# Side-chain substitutions in a minibinder against arsenate reductase

The target was bacterial arsenate reductase (glutaredoxin).

Target sequence: MSLLNENKIHYTVIEYLKNPLSFNDVLLLSKKLSLDPREFVRKNEKDFKENNLELMIEDKNKMAQSISKFPKIMERPILVKGDKAIIGRPPENILKLVQK

Starting binder sequence: SVTTYEIAVGPLPDPAYFGWATIYPNDDGSVSFERNGVIVTYTEKQLEAAIEEAKEEVAKAEAKGDDEAFTFADFLLIVLFLLREVLKEAQ

Predicted structure:
């Protein structure tokens, strides 16, 4: 028997609709993605339109607060590996983070 | 070593999807994942078929504009890609 777990993957799901990311969590995710918050929002979402969030798009702190307050506007899925992350749309994008 | 991922995704249809899961290769060339005490095992052929089926479901849900079906199929495909990477690394 080899050393168990040499090639294992552990994963868990972030249920951000039930437990919204905090402002600081969104800023951390922004760093992991190497994207400003406006680059991972869904601008066609009802919450984005009805709350006039387009007015906040140029202020990354206000955009990050908006994602925390209206979690449905966040792009998904997002795969996180340590200090890096990638948007999985299309799903094949995650291979850039997973493949060695 | 163990590689750890987090997957941020919208609603999922079953709470059983929400625990920590472990993906590991088997000596017979298959790959398994275990979640909440349940083990599912794929041969390479079964995994390839599951990936193609999930791709079809992503496309179907996208064409319908069914956001929840799209989210679940998309999540499943990502998990299947992780399984494939574990299998590939074991070969």
């Amino acid at each position: 028997m080899s050393l168990l777990n040499e090639n294992k993957i552990h994963y868990t799901v972030i249920e951000y609709l039930k437990n919204p990311l905090s402002f600081n969590d969104v800023l951390l995710l922004s760093k992991k993605l190497s994207l400003d918050p406006r680059e991972f929002v869904r601008k066609n979402e009802k919450d984005f339109k009805e709350n006039n969030l387009e007015l906040m798009i140029e202020d990354k702190n206000k955009m990050a607060q908006s994602i925390s307050k209206f979690p449905k506007i966040m792009e998904r899925p997002i795969l996180v590996k340590g200090d890096k992350a990638i948007i999985g749309r299309p799903p094949e994008n995650i291979l850039k983070l997973v493949q060695k | 070593s163990v590689t750890t991922y987090e997957i941020a995704v919208g609603p999922l249809p079953d709470p059983a999807y929400f625990g920590w899961a472990t993906i590991y290769p088997n000596d017979d060339g298959s790959v398994s994942f275990e979640r909440n005490g349940v083990i599912v095992t794929y041969t390479e052929k079964q995994l390839e078929a599951a990936i193609e089926e999930a791709k079809e479901e992503v496309a179907k849900a996208e064409a319908k504009g069914d956001d929840e079906a799209f989210t679940f199929a998309d999540f499943l495909l990502i998990v299947l890609f992780l399984l494939r990477e574990v299998l590939k690394e074991a070969q």

All structures and binding effects described here were computed, and none was measured.

## Variant 1: Val2Thr and Gly10Leu

In the Val2Thr and Gly10Leu variant, predicted binding was weaker than in the starting sequence, which remained the working design. On the binder's first strand, Val2 had rested against target Lys8 and His10, which the more polar threonine only grazed. In the following loop, Leu10 pressed against target Tyr16, Leu17 and Arg76, which glycine had scarcely reached, but binder Ala8 lost contact with target Ile14. Either looser strand packing or the loss of glycine's flexibility may have outweighed the new contacts.

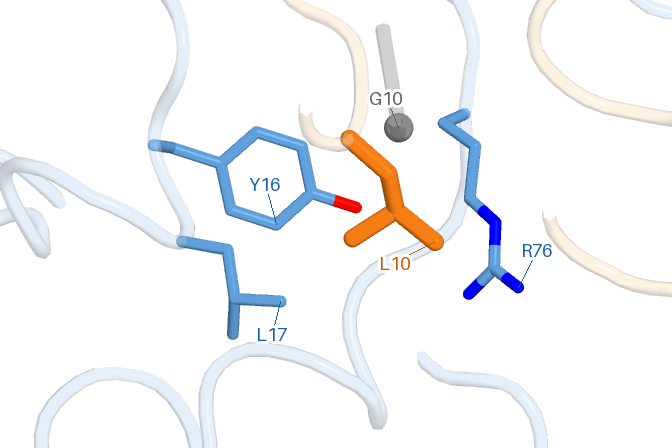
Gly10Leu beside target Tyr16, Leu17 and Arg76, with the old residue in gray, the new side chain in orange and target residues in blue. The close-ups each come from a single predicted structure, whose polar contacts are dashed; only those that persist from model to model count as bonds in the text.

## Variant 2: Ile78Tyr and Leu82Trp

With Ile78Tyr and Leu82Trp, the binder was predicted to rank far below the working design, and the pair was dropped. On the binder's second helix, Ile78 had fitted against target Pro77 and Ile94, and Leu82 against target Ile9 and Val98. The variant could not be placed reliably on the target, so its contacts were unknown. The aromatic rings were plausibly too bulky for this hydrophobic surface.

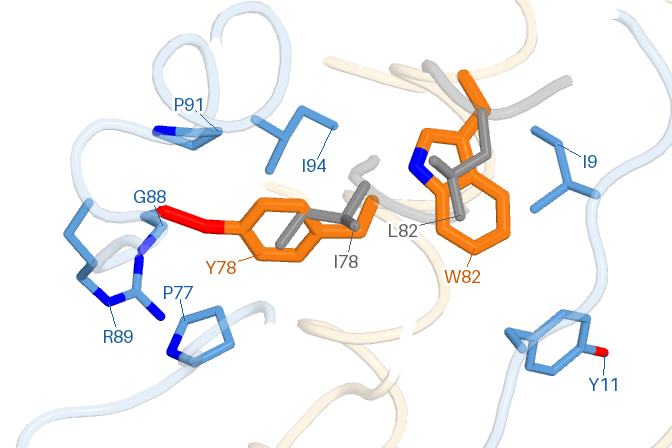
Ile78Tyr and Leu82Trp among target residues including Ile9, Tyr11, Pro77 and Ile94.

## Variant 3: Asp67Ser and Phe75Arg

The computed effect of Asp67Ser and Phe75Arg was strongly unfavorable for binding, and neither was kept. On the second helix, binder Asp67 had formed salt bridges with target Arg42 and Arg76, while Phe75 had lain against target Tyr11 and Val13. No dependable bound arrangement emerged for the variant. Removing an acid near arginines and putting a charge into a nonpolar contact were both possible causes.

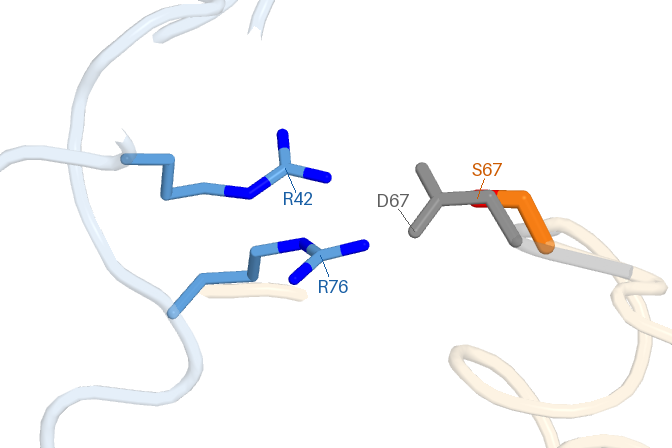
Asp67Ser near target Arg42 and Arg76, with the variant laid onto the earlier design's pose.

## Variant 4: Ile23Val and Asp67Glu

The predicted outcome of Ile23Val and Asp67Glu was no real change in binding, so the working design stood. On the binder's second strand, Val23 kept the backbone hydrogen bond to target Ile9 and the contact with target Tyr11, but its shorter side chain no longer leaned on Ile9. The longer Glu67 retained the salt bridges to target Arg42 and Arg76, also reached Arg89, and avoided the like charge of Glu45. Binder Leu82 gained contact with target Tyr11. Gains and losses may have cancelled, or each may have mattered little.

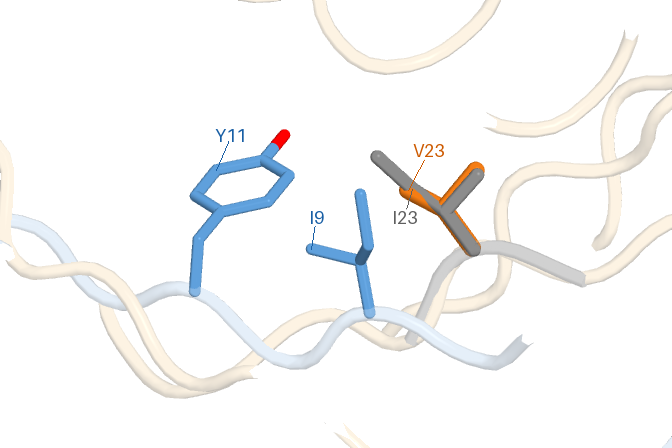
Ile23Val beside target Ile9 and Tyr11.

## Variant 5: Val9Asp and Pro11Glu

In the Val9Asp and Pro11Glu variant, modelled binding was much weaker than in the working design, and both were discarded. In the loop after the binder's first strand, Asp9 skimmed target Ile14, Tyr16, Arg76 and Pro77 much as valine had, and Glu11 kept proline's contact with target Leu17. Elsewhere, binder Val2 and Ala8 parted from target Lys8 and Ile14, respectively, and binder Thr22 lost its hydrogen bond to target His10. Adding charges in largely nonpolar surroundings while removing a rigid proline may have unsettled the loop and strands.

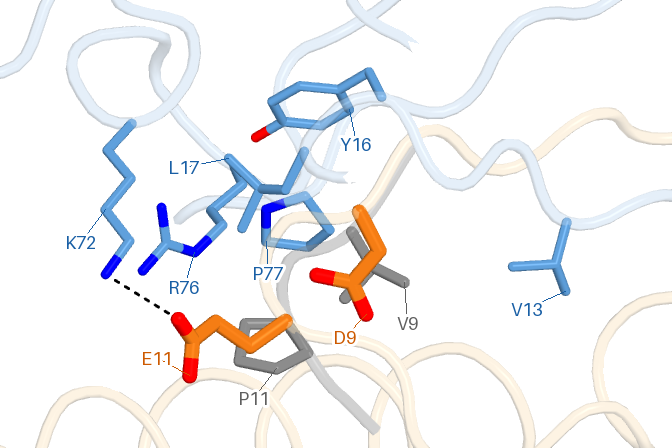
Val9Asp and Pro11Glu with target residues including Val13, Tyr16, Leu17, Arg76 and Pro77.

## Variant 6: Ser1Gln and Glu89Ala

With Ser1Gln and Glu89Ala, the binder ranked above the working design in predicted binding, and both substitutions were carried forward. Ser1, at the start of the first strand, had hydrogen-bonded only to target Glu6, whereas Gln1 paired its backbone with both Glu6 and Lys8. Near the end of the second helix, Glu89 had made no lasting contact, and Ala89 brushed target Asn7. Binder Ile78 also gained contact with target Pro91. Extended strand pairing could have helped, as could removing an unpartnered charge, but the contributions were not separable.

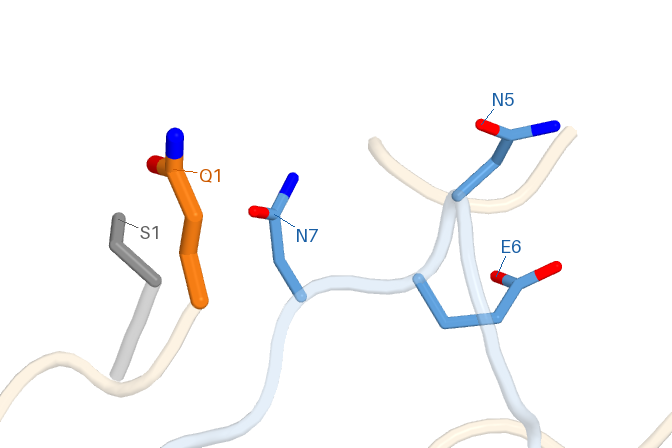
Ser1Gln beside target Asn5, Glu6 and Asn7.

## Variant 7: Tyr5Phe and Ala90Tyr

Tyr5Phe and Ala90Tyr had an unfavorable computed effect relative to the new working design and were not retained. On the first strand, Phe5 preserved tyrosine's contacts with target Ile9, Leu79, Lys81 and Val98, along with the backbone bonds to His10 and Thr12. At the helix end, Tyr90 lightly touched target Asn7, where alanine had had no stable partner. Binder Gln1 lost its backbone bond to target Lys8, and binder Asp67 came near the like charge of target Glu45. The contacts at the substituted positions did not themselves explain the decline.

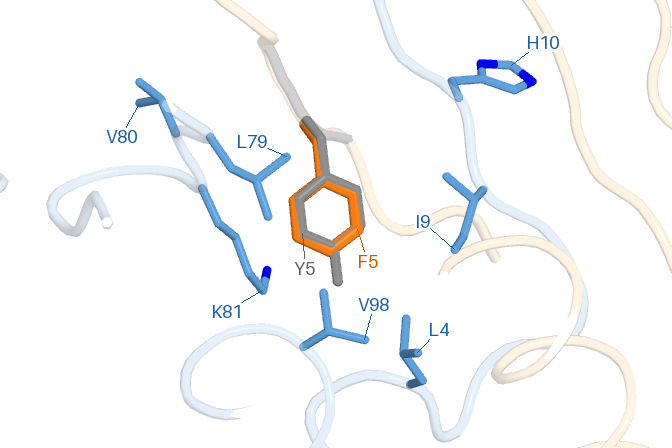
Tyr5Phe among target residues including Ile9, Leu79, Lys81 and Val98.

## Variant 8: Ile23Ser and Phe75Ala

The outcome of Ile23Ser and Phe75Ala was a large predicted loss of binding, leaving the working design unchanged. Ser23 still paired with the backbone of target Ile9 but gave up isoleucine's packing against Ile9 and Tyr11. On the helix, Ala75 could not reach target Val13 as phenylalanine had. Several first-strand contacts also disappeared. New interactions, including a salt bridge from binder Lys55 to target Glu92, apparently could not compensate for the missing hydrophobic surface.

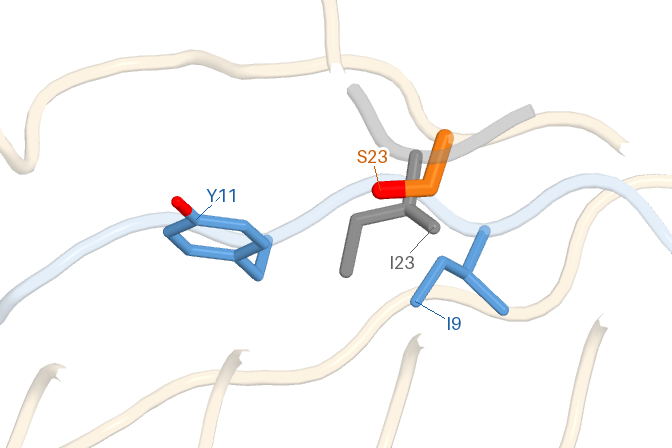
Ile23Ser beside target Ile9 and Tyr11.

## Variant 9: Trp20Leu and Ala21Ile

In the Trp20Leu and Ala21Ile variant, the association was predicted to be weaker than in the working design, so the pair was set aside. On the second strand, Trp20 had covered target His10, Tyr11 and Thr12, while leucine reached only His10 and Thr12. Ile21 kept alanine's backbone bond and packing with target Tyr11, but binder Gly19 lost its hydrogen bond to target Thr12. The branched isoleucine may have crowded the paired strands, although its effect was not isolated.

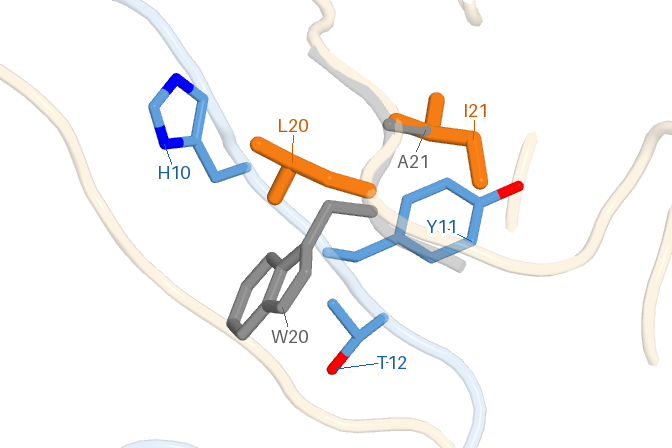
Trp20Leu and Ala21Ile beside target His10, Tyr11 and Thr12.

## Variant 10: Gln1Tyr and Pro25Gln

With Gln1Tyr and Pro25Gln, the binder fell below the working design in expected binding, and neither was adopted. Tyr1 made the same backbone bonds to target Glu6 and Lys8 as glutamine had. On the second strand, Gln25 lost proline's faint contact with target Asn7. Binder Gly19 gained a backbone bond to target Val13, while binder Ala8 separated from target Ile14. These mixed changes offered no clear explanation.

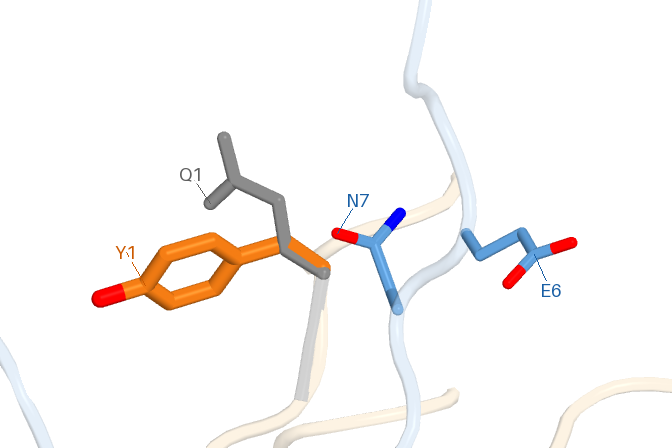
Gln1Tyr beside target Glu6 and Asn7.

## Variant 11: Tyr5Gly and Phe70Trp

The modelled effect of Tyr5Gly and Phe70Trp was highly unfavorable for binding, and the working design was retained. Gly5 maintained the backbone bonds to target His10 and Thr12 but had no side chain to set against Ile9, Leu79, Lys81 and Val98. Binder Ile7 and Ile23 also lost their packing with target Leu79 and Ile9, respectively. On the second helix, Trp70 lay against target Arg89 just as phenylalanine had. The space left at position 5, together with glycine's poor strand propensity, seemed the likelier cause.

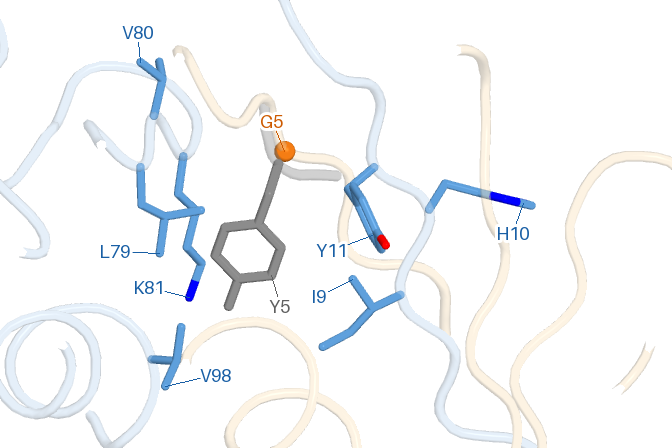
Tyr5Gly among target residues including Ile9, Leu79, Lys81 and Val98.

## Variant 12: Leu77Arg and Ala90Lys

Leu77Arg and Ala90Lys produced a predicted loss of binding against the working design and were dropped. On the second helix, Arg77 kept leucine's contact with target Pro91 and added a salt bridge to target Glu92. Lys90, like alanine, found no consistent partner, and binder Val9 lost its packing against target Pro77. The cause was unclear, though the salt bridge may have been worth little because charged groups must shed water to pair.

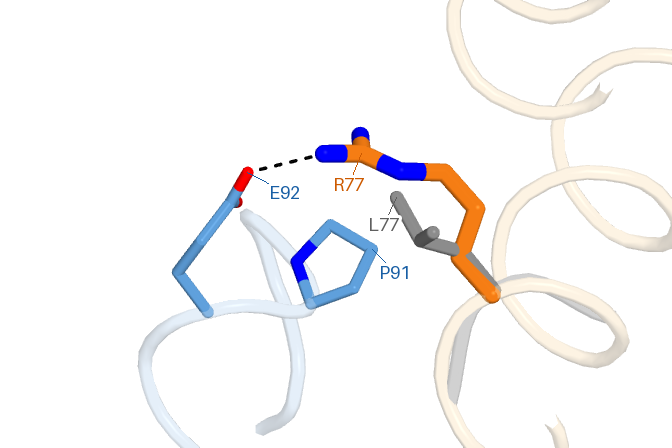
Leu77Arg beside target Pro91 and Glu92.

## Variant 13: Asp67Ala and Ile78Leu

In the Asp67Ala and Ile78Leu variant, computed binding was far weaker than in the working design, and neither was kept. Ala67 lost the salt bridges to target Arg42 and Arg76, retaining only a glancing contact with Arg42. Leu78 stayed against target Pro77 and Ile94 but exchanged Pro91 for Leu79, and binder Gly19 lost its hydrogen bond to target Thr12. The missing negative charge was a reasonable suspect, since the variant with glutamate at 67 had held level and the one with serine had not. Each, however, carried a second substitution.

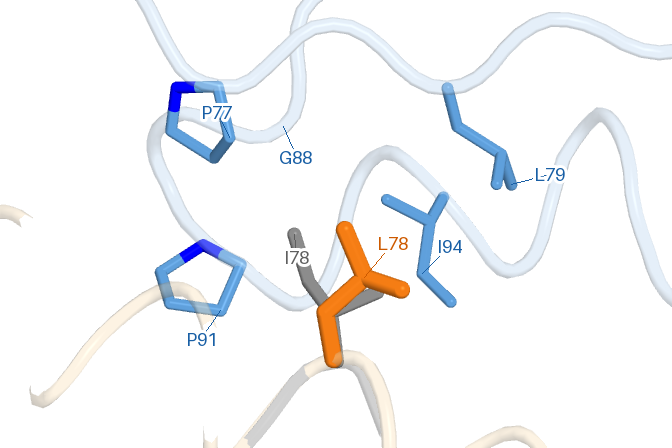
Ile78Leu among target Pro77, Leu79, Gly88, Pro91 and Ile94.

## Variant 14: Ala8Pro and Phe81Asp

With Ala8Pro and Phe81Asp, the binder was predicted to rank far beneath the working design, which stayed in place. On the first strand, Ala8 had nestled against target Ile14 and Tyr16 and paired with the backbone of target Ile78. On the helix, Phe81 had covered target Pro91, Glu92, Ile94 and Leu95. The variant yielded no trustworthy complex. Proline lacks an amide hydrogen and could have broken the strand pairing, while aspartate probably suited the mostly hydrophobic patch poorly.

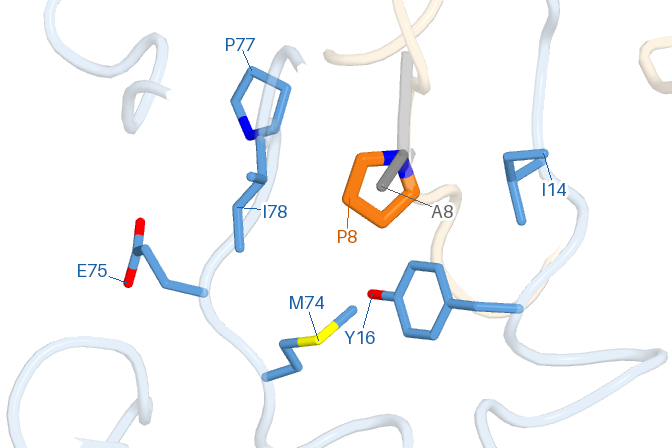
Ala8Pro among target residues including Ile14, Tyr16, Pro77 and Ile78.

## Variant 15: Trp20Ser and Phe70Leu

The predicted effect of Trp20Ser and Phe70Leu was favorable for binding, and both entered the working design. Ser20 traded tryptophan's packing across target His10, Tyr11 and Thr12 for a hydrogen bond to Thr12, while Leu70 preserved the contact with target Arg89. The backbones of binder Val9, Gly19 and Ala21 gained hydrogen bonds to target Ile14, Val13 and His10, respectively, although Gly19 released target Thr12 and binder Ala8 left target Ile14. A small polar residue at 20 may have let the strands pair more fully, but Leu70 could also have contributed.

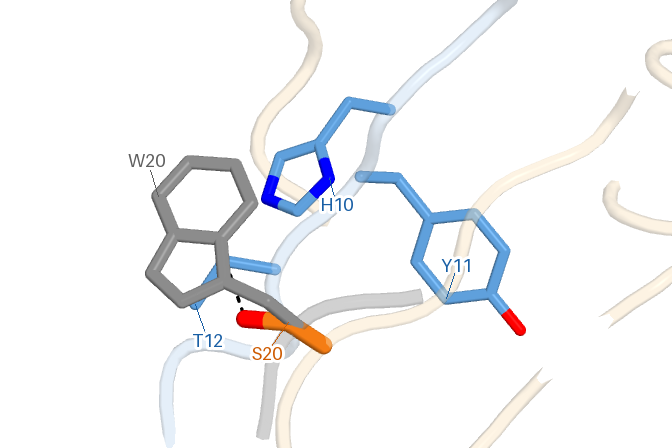
Trp20Ser beside target His10, Tyr11 and Thr12.

## Variant 16: Ile7His and Phe75Asn

The outcome of Ile7His and Phe75Asn was a large computed loss of binding relative to the updated working design, and both were rejected. On the first strand, Ile7 had sat against target Tyr11 and Leu79 and paired with the backbone of Thr12 and Ile14, whereas His7 held no persistent contact. Asn75 lost phenylalanine's contact with target Val13 and merely grazed Pro77. Binder Gln1, Val9 and Gly10 lost interactions too, suggesting that polar groups at these hydrophobic sites disturbed the wider interface.

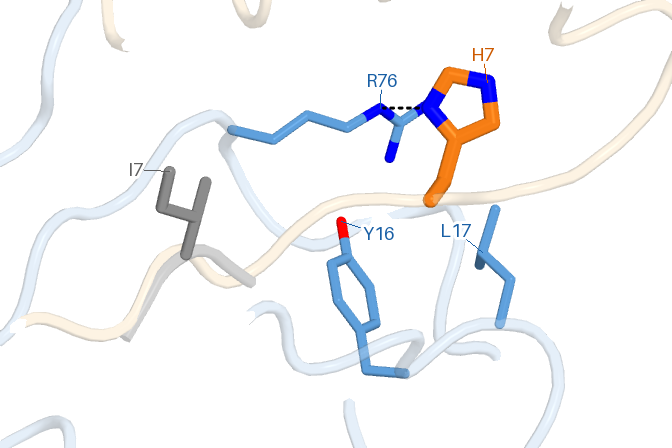
Ile7His with target Tyr16, Leu17 and Arg76, with the old binder laid onto the new pose.

## The resulting design

The best design overall was variant 15, which carried Ser1Gln, Trp20Ser, Phe70Leu and Glu89Ala. It ranked far above the start in predicted binding, and its interface was modelled with confidence.

Final binder sequence: QVTTYEIAVGPLPDPAYFGSATIYPNDDGSVSFERNGVIVTYTEKQLEAAIEEAKEEVAKAEAKGDDEALTFADFLLIVLFLLREVLKAAQ

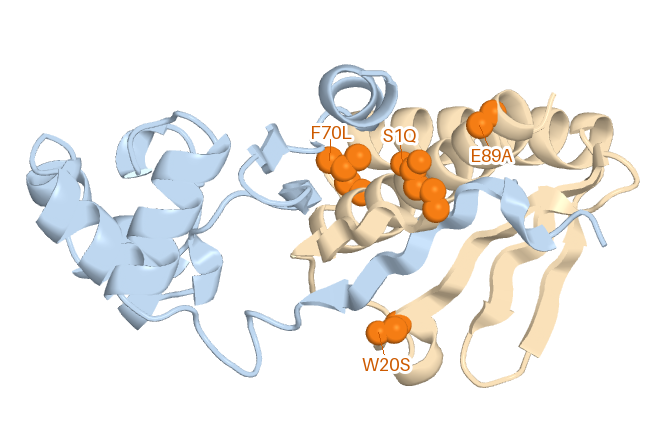
The whole final complex, with the target in pale blue, the binder in pale orange and the side chains that differ from the start as orange spheres.

## What the predictions favored against this target

Because substitutions came in pairs, preferences at single positions remained inferences. The predictions favored binder strands that paired with the target backbone along Lys8 to Ile14 and at Ile78 and Val80. Hydrophobic side chains supported that pairing, with binder Tyr5, Ile7 and Ile23 together covering target Ile9, Tyr11, Leu79 and Val98. Valine appeared tolerable at binder position 23, and the best design had glutamine at 1 and small residues at 8, 20 and 21.

On the binder's second helix, the predictions favored an acid at 67 facing target Arg42 and Arg76, phenylalanine at 75 against target Val13, and phenylalanine at 81 against the target helix from Pro91 to Leu95. Aliphatic side chains suited binder positions 70, 77, 78 and 82, with alanine at 89.

The changes to avoid were those that accompanied the largest predicted losses: stripping away or making polar the side chains at binder positions 5, 7, 23, 75 and 81, neutralizing 67, placing large aromatics at 78 and 82, adding acids at 9 and 11, and putting proline at 8. An added contact or salt bridge did not by itself ensure better predicted binding. Both improved variants extended the backbone pairing while keeping these hydrophobic anchors and the acid at 67.